Client: How does a binder cover exposed aromatic rings while accommodating the charged side chains around them? That is the problem at this site on a NodB homology domain-containing protein from Weeksellaceae.

The target: MLAINKHLKSFLAIGTLLFVFSCKNANNPIQNQTTTSSEPKEILQNDVDSIYTVKIDSSALQLDTIAKEEKQNPIDSTKQYVYLTFDDGPYKGSKNINKILTEENVKGTVFLVGFNAFTKDLKQHVEDYKANPNVEIANHTFSHARNKYKAFYSVPENVYEDIRKNEVVLDIHSRWVRLPARNTWRLNKRKKDDPVKNAIPAADLLAKNQYYIYGWDYEWERSGKKSANHQLSSPEKIYEGIVHRLDQNKTFEKNHLVILMHDDMFNEDYNAEKLRQLIVLLKRNPKIVIEGISGYPTRIS

The starting 82-residue minibinder: MSREALIQEAKELYQELLDTFEKNYGDDPKSTISPKMYWKGDTYYLVVYTYEGDDPNPVIVTFGIKDNNGKPKISYSRKEVS

The two are predicted to dock like this:
Amino acid sequence: MLAINKHLKSFLAIGTLLFVFSCKNANNPIQNQTTTSSEPKEILQNDVDSIYTVKIDSSALQLDTIAKEEKQNPIDSTKQYVYLTFDDGPYKGSKNINKILTEENVKGTVFLVGFNAFTKDLKQHVEDYKANPNVEIANHTFSHARNKYKAFYSVPENVYEDIRKNEVVLDIHSRWVRLPARNTWRLNKRKKDDPVKNAIPAADLLAKNQYYIYGWDYEWERSGKKSANHQLSSPEKIYEGIVHRLDQNKTFEKNHLVILMHDDMFNEDYNAEKLRQLIVLLKRNPKIVIEGISGYPTRIS
Amino acid sequence: MSREALIQEAKELYQELLDTFEKNYGDDPKSTISPKMYWKGDTYYLVVYTYEGDDPNPVIVTFGIKDNNGKPKISYSRKEVS
């Protein structure tokens, strides 16, 4: 409960910003800051809201149908497939993840939160991911439920709208979704629900609208939630966990394992090198293929 | 929702941005985040300015928060100043 050097900085920064709120604005010319969208703010707001109210047309449905058929590459039944997935970006760790996936020449999938892309550098991380042929872009909602999951899932239409908002804000073209805090799957007729059942109506609404929802089979936990710098398990432990679950058929799809990681686990270089080490271990196993989520089976029947 | 509840919603929303900013910029004393909050009609606005390093140009994120049948409706826009 005392991983608080960063939290203490955050608390101090909150107090400082709140109490010297007007002083900060005075240091940054208030007229310049307030004139950036002075006239058409309502237009910008309405433009975003109007985009959200546009019904999904046949072109979006056509892309999902074509992408699914074109991305059903042959699966080798003698192999085990591992899908590297990273939630909650963009963060400081995005640069390291992007670099490592390129240097190790393996695919990964990032489930992005548009709310987090609010600075120049954080938005640049999204653009850098999009430019990387090893990275697949997926949707983790705009708001990440604002971490108020019960309220968020109580109105399925708001979840759907938050996914749609994220598509607009981040210009996401895939239909791949991971729901915040819910290990829920919707892949055509195959489904599995998180033990907390309140996401079911939202998941069903998204699936009806041709979204694919991915849970996870294994998690590299941020055991450093007590620590600002996230103390991660060794890559050897995670590798053995992956192999064990695959060998024991303890995955949603036999011989296919989705590992959940979080972007901010890799903020610091020493933890990012643990990601590289895990990838090297996986690559050395001749039964294992590392793939992007686009290669995950989406059985039609 | 009362006007006081909408103001509280804005404060909580800003706290979420501040927490994320500190995770990413806590080691950079030249980078700053600050809010402005005000009423315009039935909408409470939260306008958030971020400055990174020595760059004099902010990014501005604007949230509009209003009552929608007892629940907050939150609009969003983002602009980079140049």
């Amino acid at each position: 409960m005392l991983a608080i050097n960063k939290h203490l900085k955050s608390f101090l920064a909150i107090g400082t910003l709140l109490f010297v709120f007007s002083c900060k604005n005075a240091n940054n010319p208030i007229q310049n800051q307030t004139t950036t969208s002075s006239e058409p703010k309502e237009i910008l707001q309405n433009d975003v809201d109007s985009i959200y109210t546009v019904k999904i047309d046949s072109s979006a449905l056509q892309l999902d149908t074509i992408a699914k058929e074109e991305k059903q590459n042959p699966i080798d039944s003698t192999k085990q497939y591992v899908y590297l997935t990273f939630d909650d970006g963009p963060y400081k760790g995005s640069k390291n993840i992007n670099k490592i996936l390129t240097e190790e020449n393996v695919k990964g999938t990032v489930f992005l939160v548009g709310f987090n892309a609010f600075t120049k550098d954080l938005k640049q991380h999204v653009e850098d991911y999009k430019a990387n042929p090893n990275v697949e872009i997926a949707n983790h909602t705009f708001s990440h439920a604002r971490n108020k999951y019960k309220a968020f899932y109580s109105v399925p239409e708001n979840v759907y709208e938050d996914i749609r908002k994220n598509e607009v804000v981040l210009d996401i073209h895939s239909r791949w979704v991971r729901l915040p805090a819910r290990n829920t799957w919707r892949l055509n007729k195959r489904k599995k629900d998180d033990p907390v059942k309140n996401a079911i109506p939202a998941a069903d609404l998204l699936a009806k609208n041709q979204y694919y929802i991915y849970g996870w089979d294994y998690e590299w936990e941020r055991s450093g939630k007590k620590s600002a710098n996230h103390q991660l398990s060794s890559p050897e432990k995670i590798y053995e966990g992956i192999v064990h679950r695959l060998d024991q058929n303890k995955t949603f799809e036999k011989n296919h394992l989705v590992i959940l990681m979080h972007d901010d686990m890799f903020n610091e270089d020493y933890n990012a090198e643990k990601l590289r080490q895990l990838i090297v271990l996986l690559k050395r196993n001749p039964k294992i293929v590392i793939e992007g989520i686009s290669g995950y089976p989406t059985r039609i029947s | 929702m009362s006007r006081e509840a909408l103001i509280q919603e804005a404060k909580e929303l800003y706290q979420e941005l501040l927490d994320t900013f500190e995770k990413n910029y806590g080691d950079d004393p030249k980078s700053t985040i600050s809010p402005k909050m005000y009423w315009k009609g039935d909408t409470y606005y939260l306008v958030v300015y971020t400055y990174e390093g020595d760059d004099p140009n902010p990014v501005i994120v604007t949230f509009g928060i209003k009552d929608n049948n007892g629940k907050p409706k939150i609009s969003y826009s983002r602009k980079e100043v140049s």

Consultant: The binder's first helix lies across target Y91, F115 and F118, with strands and loops reaching target T119 and K120. Every structure and binding effect here is computed, not measured.

Client: Round one edits the binder: T to K at position 50, N to L at 57, K to Q at 71 and I to L at 74. What happens?

Consultant: This is expected to be a far weaker binder, with no reliable pose. Binder T50 packs against target F118 and T119, where a long, charged lysine may fit poorly.

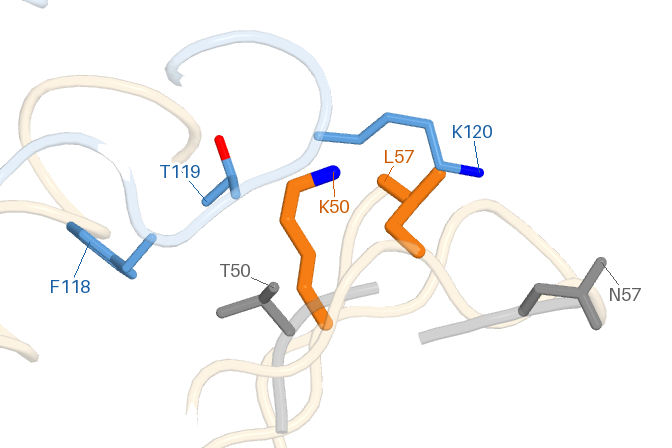
Binder T to K at 50 and N to L at 57 (old gray, new orange), overlaid on the earlier pose near target F118, T119 and K120 (blue). Only one of the repeated predictions is pictured each time, with dashes for its possible hydrogen bonds; only those that persist from model to model count as bonds in the text.

Client: And L to N at position 13 with E to W at 80?

Consultant: Expect a much weaker binder, whose placement is uncertain. Binder L13 rests on target F115 and R146, possibly a poor setting for a polar amide, though the tryptophan could also matter.

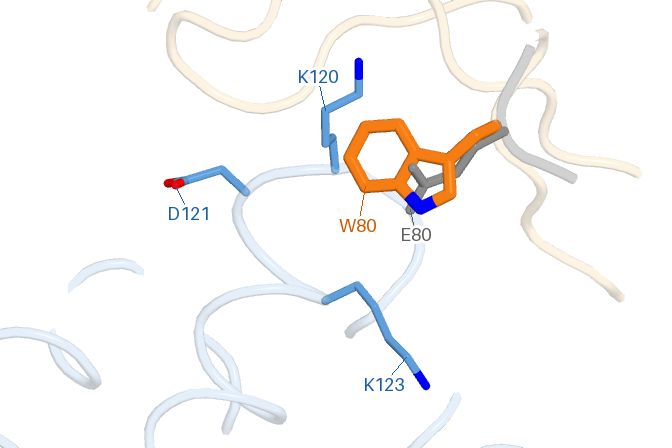
Binder E to W at 80, overlaid on the earlier pose near target K120 and K123.

Client: Q to M at position 15 and S to L at 77?

Consultant: Predicted binding is about unchanged. Binder position 15 stays off the target. Binder L77 reaches target D47, but binder R78 loses target A117, T119 and K123, perhaps an even trade.

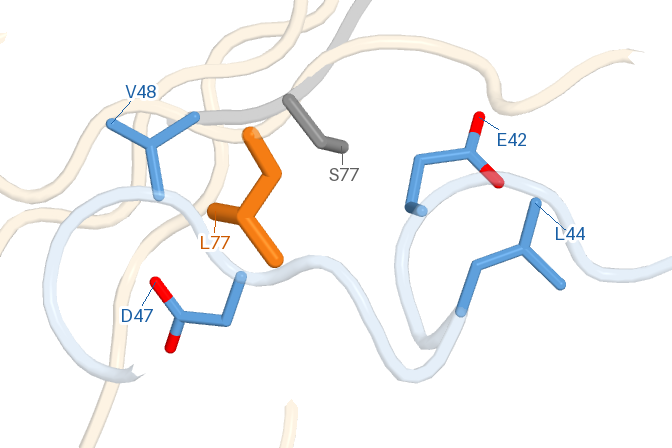
Binder S to L at 77, near target L44 and D47.

Client: E to D at position 12 and Y to F at 25?

Consultant: A similarly strong binder is expected. The shorter acid loses its salt bridge to target K148. Phenylalanine gives up the hydrogen bond to target T119 but packs against it, D121 and L122.

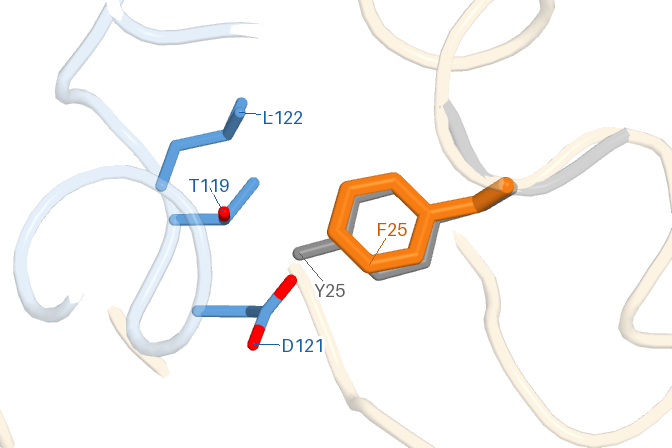
Binder Y to F at 25, overlaid on the new pose near target T119, D121 and L122.

Client: E to I at position 9, Q to K at 15, D to S at 27 and K to F at 36?

Consultant: That is expected to be a far weaker binder, without a dependable pose. Isoleucine cannot keep binder E9's salt bridge to target R146, one possible cause among several.

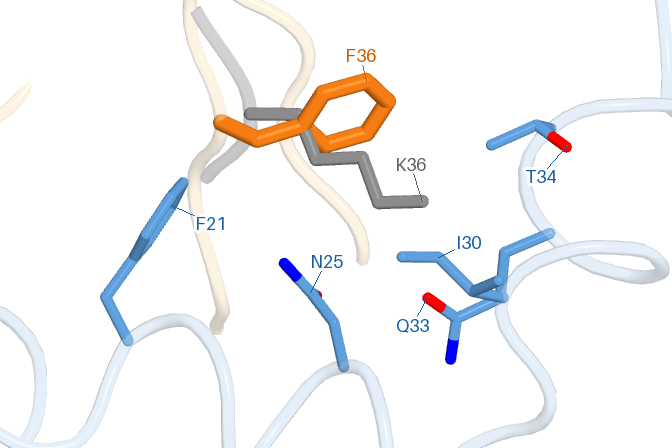
Binder K to F at 36, overlaid on the earlier pose near target F21.

Client: D to P at position 19 and M to N at 37?

Consultant: The prediction is a much weaker binder that cannot be placed reliably. Neither original residue makes much target contact, but proline may disrupt the interface helix.

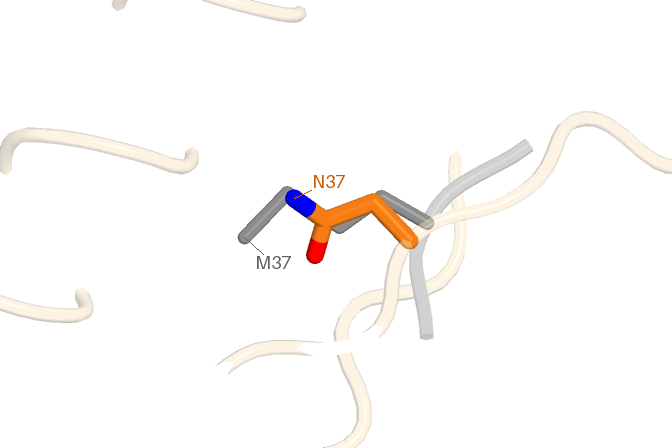
Binder M to N at 37, overlaid on the earlier pose with no target residue nearby.

Client: L to P at position 18, F to L at 21, N to S at 57 and V to F at 81?

Consultant: A far weaker binder is expected, its pose uncertain. Proline again enters the helix, and binder F21 loses the ring that meets target F118 and T119. Either could hurt.

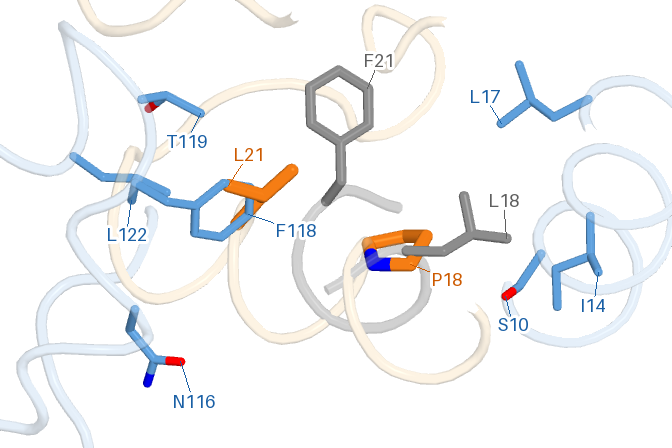
Binder L to P at 18 and F to L at 21, overlaid on the earlier pose near target S10, F118 and T119.

Client: L to W at position 18 and V to I at 59?

Consultant: It is expected to be a much weaker binder, which the contacts don't explain. Binder W18 makes no lasting target contact, and binder I59, like the valine, touches target T119 and K120.

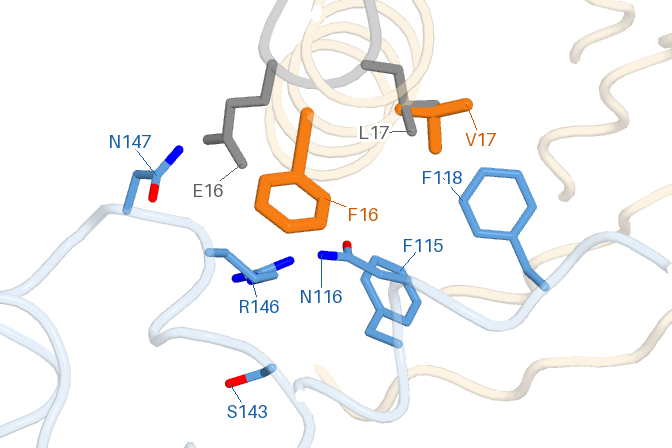
Binder E to F at 16 and L to V at 17, near target F115, F118 and R146.

Client: That pair belongs to round nine. Round eight, just before it, has E to F at position 16, L to V at 17, E to V at 22 and I to Y at 33. How does it fare?

Consultant: Expect a far weaker binder with no trustworthy pose. Binder E16's salt bridge to target R146 becomes impossible, and binder L17, which covers target F115 and F118, shrinks. Both losses may contribute.

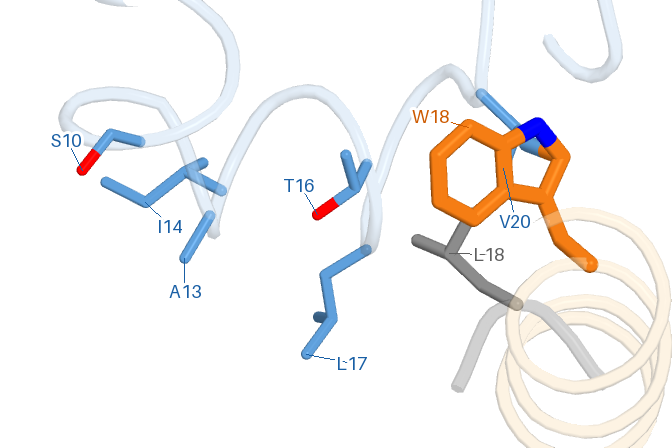
Binder L to W at 18 from round nine, near target S10 and I14.

Client: E to M at position 12, I to R at 33, Y to W at 49 and V to M at 61?

Consultant: This is predicted to be a far weaker binder, so the start remains the running best. No reliable pose emerges. Binder V61 sits against target F118, which a longer methionine might crowd.

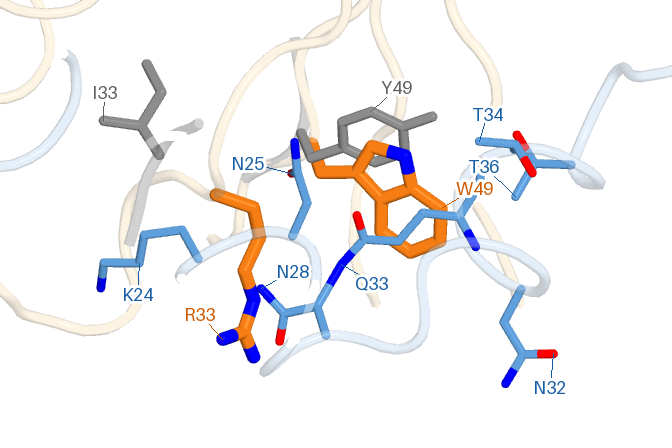
Binder Y to W at 49 and I to R at 33, overlaid on the earlier pose near target Q33 and T34.

Client: L to A at position 13 and T to I at 20?

Consultant: This is expected to be a stronger binder and becomes the running best. Binder T20 meets target Y91 and F118, while isoleucine also reaches F115 and N116. Alanine only grazes target F115 and R146, so the broader nonpolar packing plausibly outweighs that loss, though neither edit is isolated.

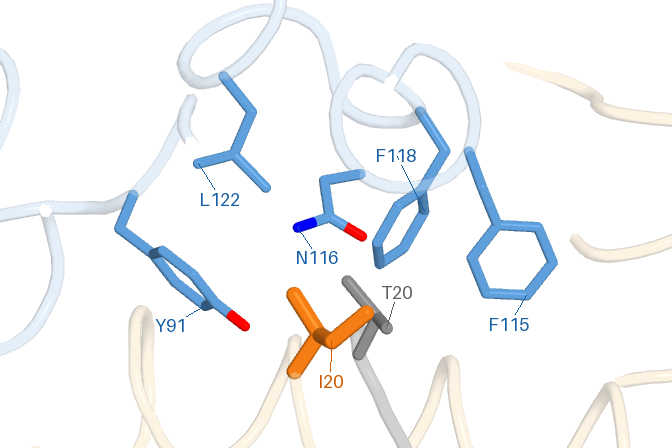
Binder T to I at 20, near target Y91, F115, N116 and F118.

Client: A to L at position 13, L to K at 18, T to V at 50 and R to Y at 78?

Consultant: A stronger binder is expected, and all four edits carry forward. In a different pose, binder L13 regains target F115 and R146, V50 keeps threonine's contacts, and K18 stays clear. Tyrosine trades arginine's hydrogen bonds for packing against target F118 and T119, and removes a positive charge beside target K123, which may ease repulsion. The credit cannot be divided.

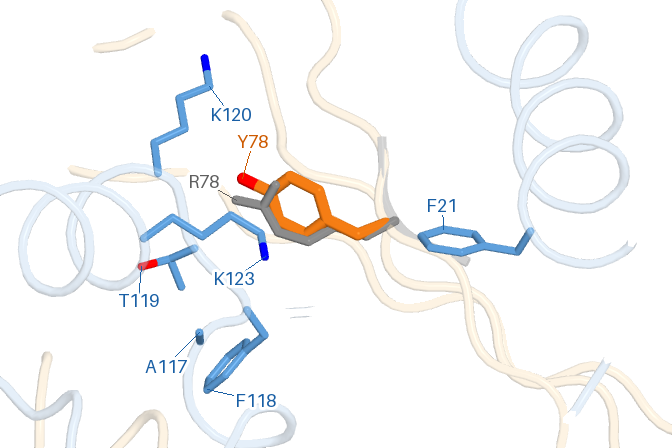
Binder R to Y at 78, overlaid on the new pose near target F118, T119 and K123.

Client: D to G at position 54, K to V at 71, S to E at 77 and Y to L at 78?

Consultant: Predicted strength roughly matches the running best, which stays. Binder L78 keeps target F118 and K123 but loses T119, while binder E80 gains a possibly compensating salt bridge to target K123.

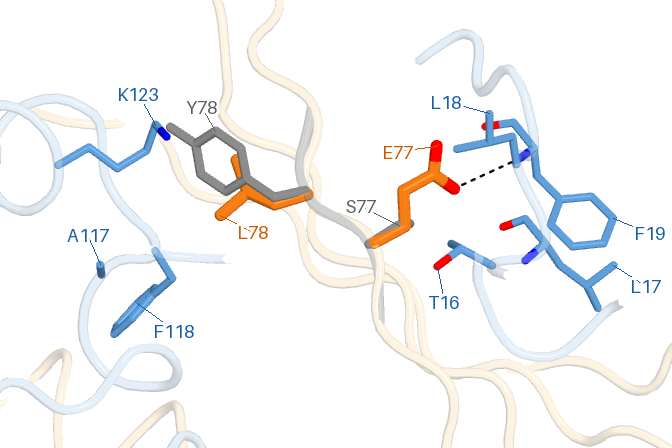
Binder Y to L at 78 and S to E at 77, overlaid on the new pose near target T16, F118 and K123.

Client: E to V at position 9, T to K at 62, Y to I at 78 and E to D at 80?

Consultant: This is expected to be a weaker binder, differently posed. Valine loses salt bridges to target R146 and K148, and isoleucine retains only target F118. Binder D80's new bridges to target K120 and K123 apparently fall short of compensating.

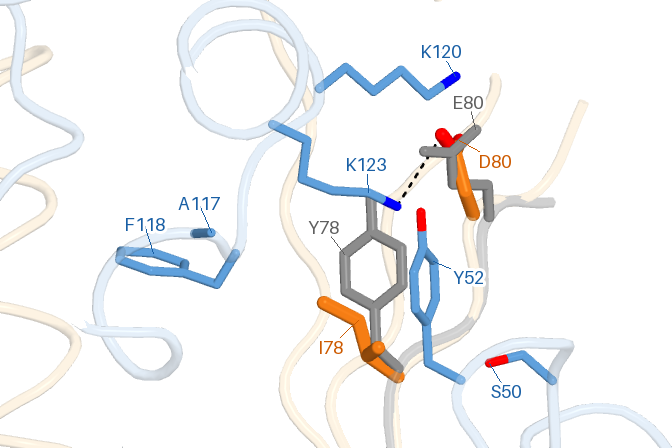
Binder Y to I at 78 and E to D at 80, overlaid on the new pose near target F118, K120 and K123.

Client: E to T at position 16, I to E at 20, Y to L at 25 and E to H at 52?

Consultant: Expect a far weaker binder, with no dependable placement. Putting charge among the target's aromatic rings is probably costly, as may be losing binder E16's bridge to target R146.

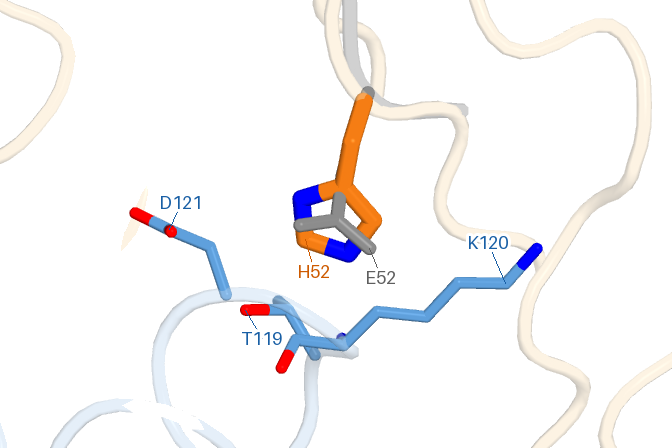
Binder E to H at 52, overlaid on the earlier pose near target T119, K120 and D121.

Client: Y to S at position 49 and I to L at 74?

Consultant: Little change in binding is predicted. Both strand positions are peripheral: 49 makes no lasting contact, and either residue at 74 only brushes target K165.

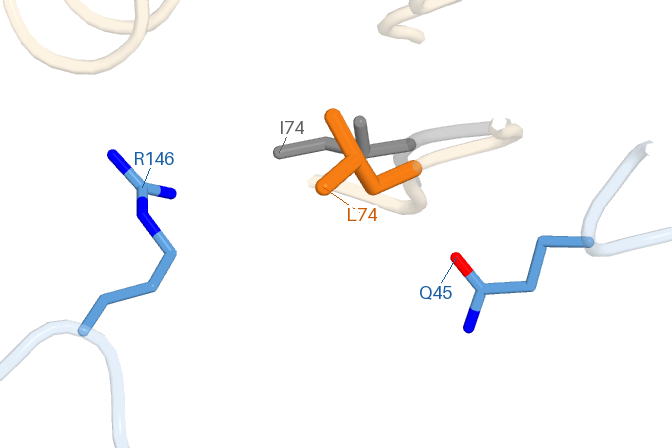
Binder I to L at 74, with target Q45 and R146.

Client: F to M at position 63 and K to E at 79?

Consultant: A comparable binder is expected. Methionine loosens binder F63's packing against target F115, apparently at little cost, and position 79 stays clear of the target.

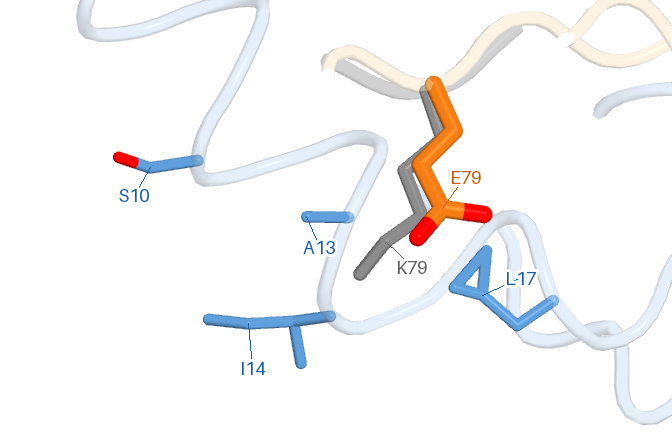
Binder K to E at 79, with target I14 and L17.

Client: Which design is best overall?

Consultant: Round twelve's, expected to be a far stronger binder than the start. It carries K18, I20, V50 and Y78: MSREALIQEAKELYQELKDIFEKNYGDDPKSTISPKMYWKGDTYYLVVYVYEGDDPNPVIVTFGIKDNNGKPKISYSYKEVS

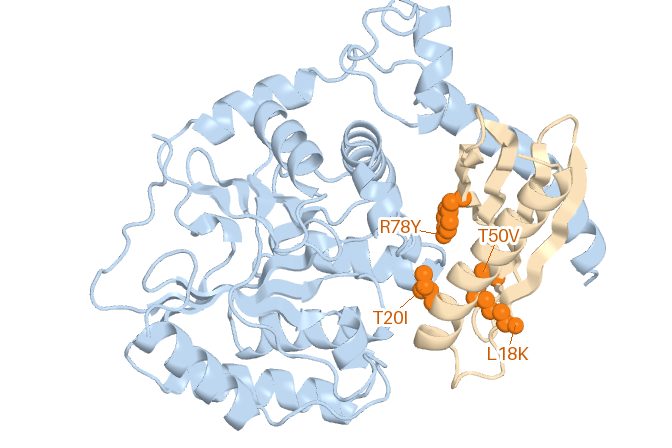
The final complex, with target pale blue, binder pale orange and changed side chains as orange spheres.

Client: What does this target want?

Consultant: The predictions favor a helix presenting nonpolar L13, L17, I20 and F21 to the patch around target Y91, F115 and F118. On the binder's strands, they favor a small uncharged residue at 50 and tyrosine or leucine at 78. At the rim, they favor binder acids at 9 and 16 facing target R146, with binder E52 hydrogen bonding to the target backbone at K120 and D121. Because edits come in groups, the cautions are inferences: avoid proline in the helix, charge at 20 or 50, a polar residue at 13, and removing the acids that meet target R146.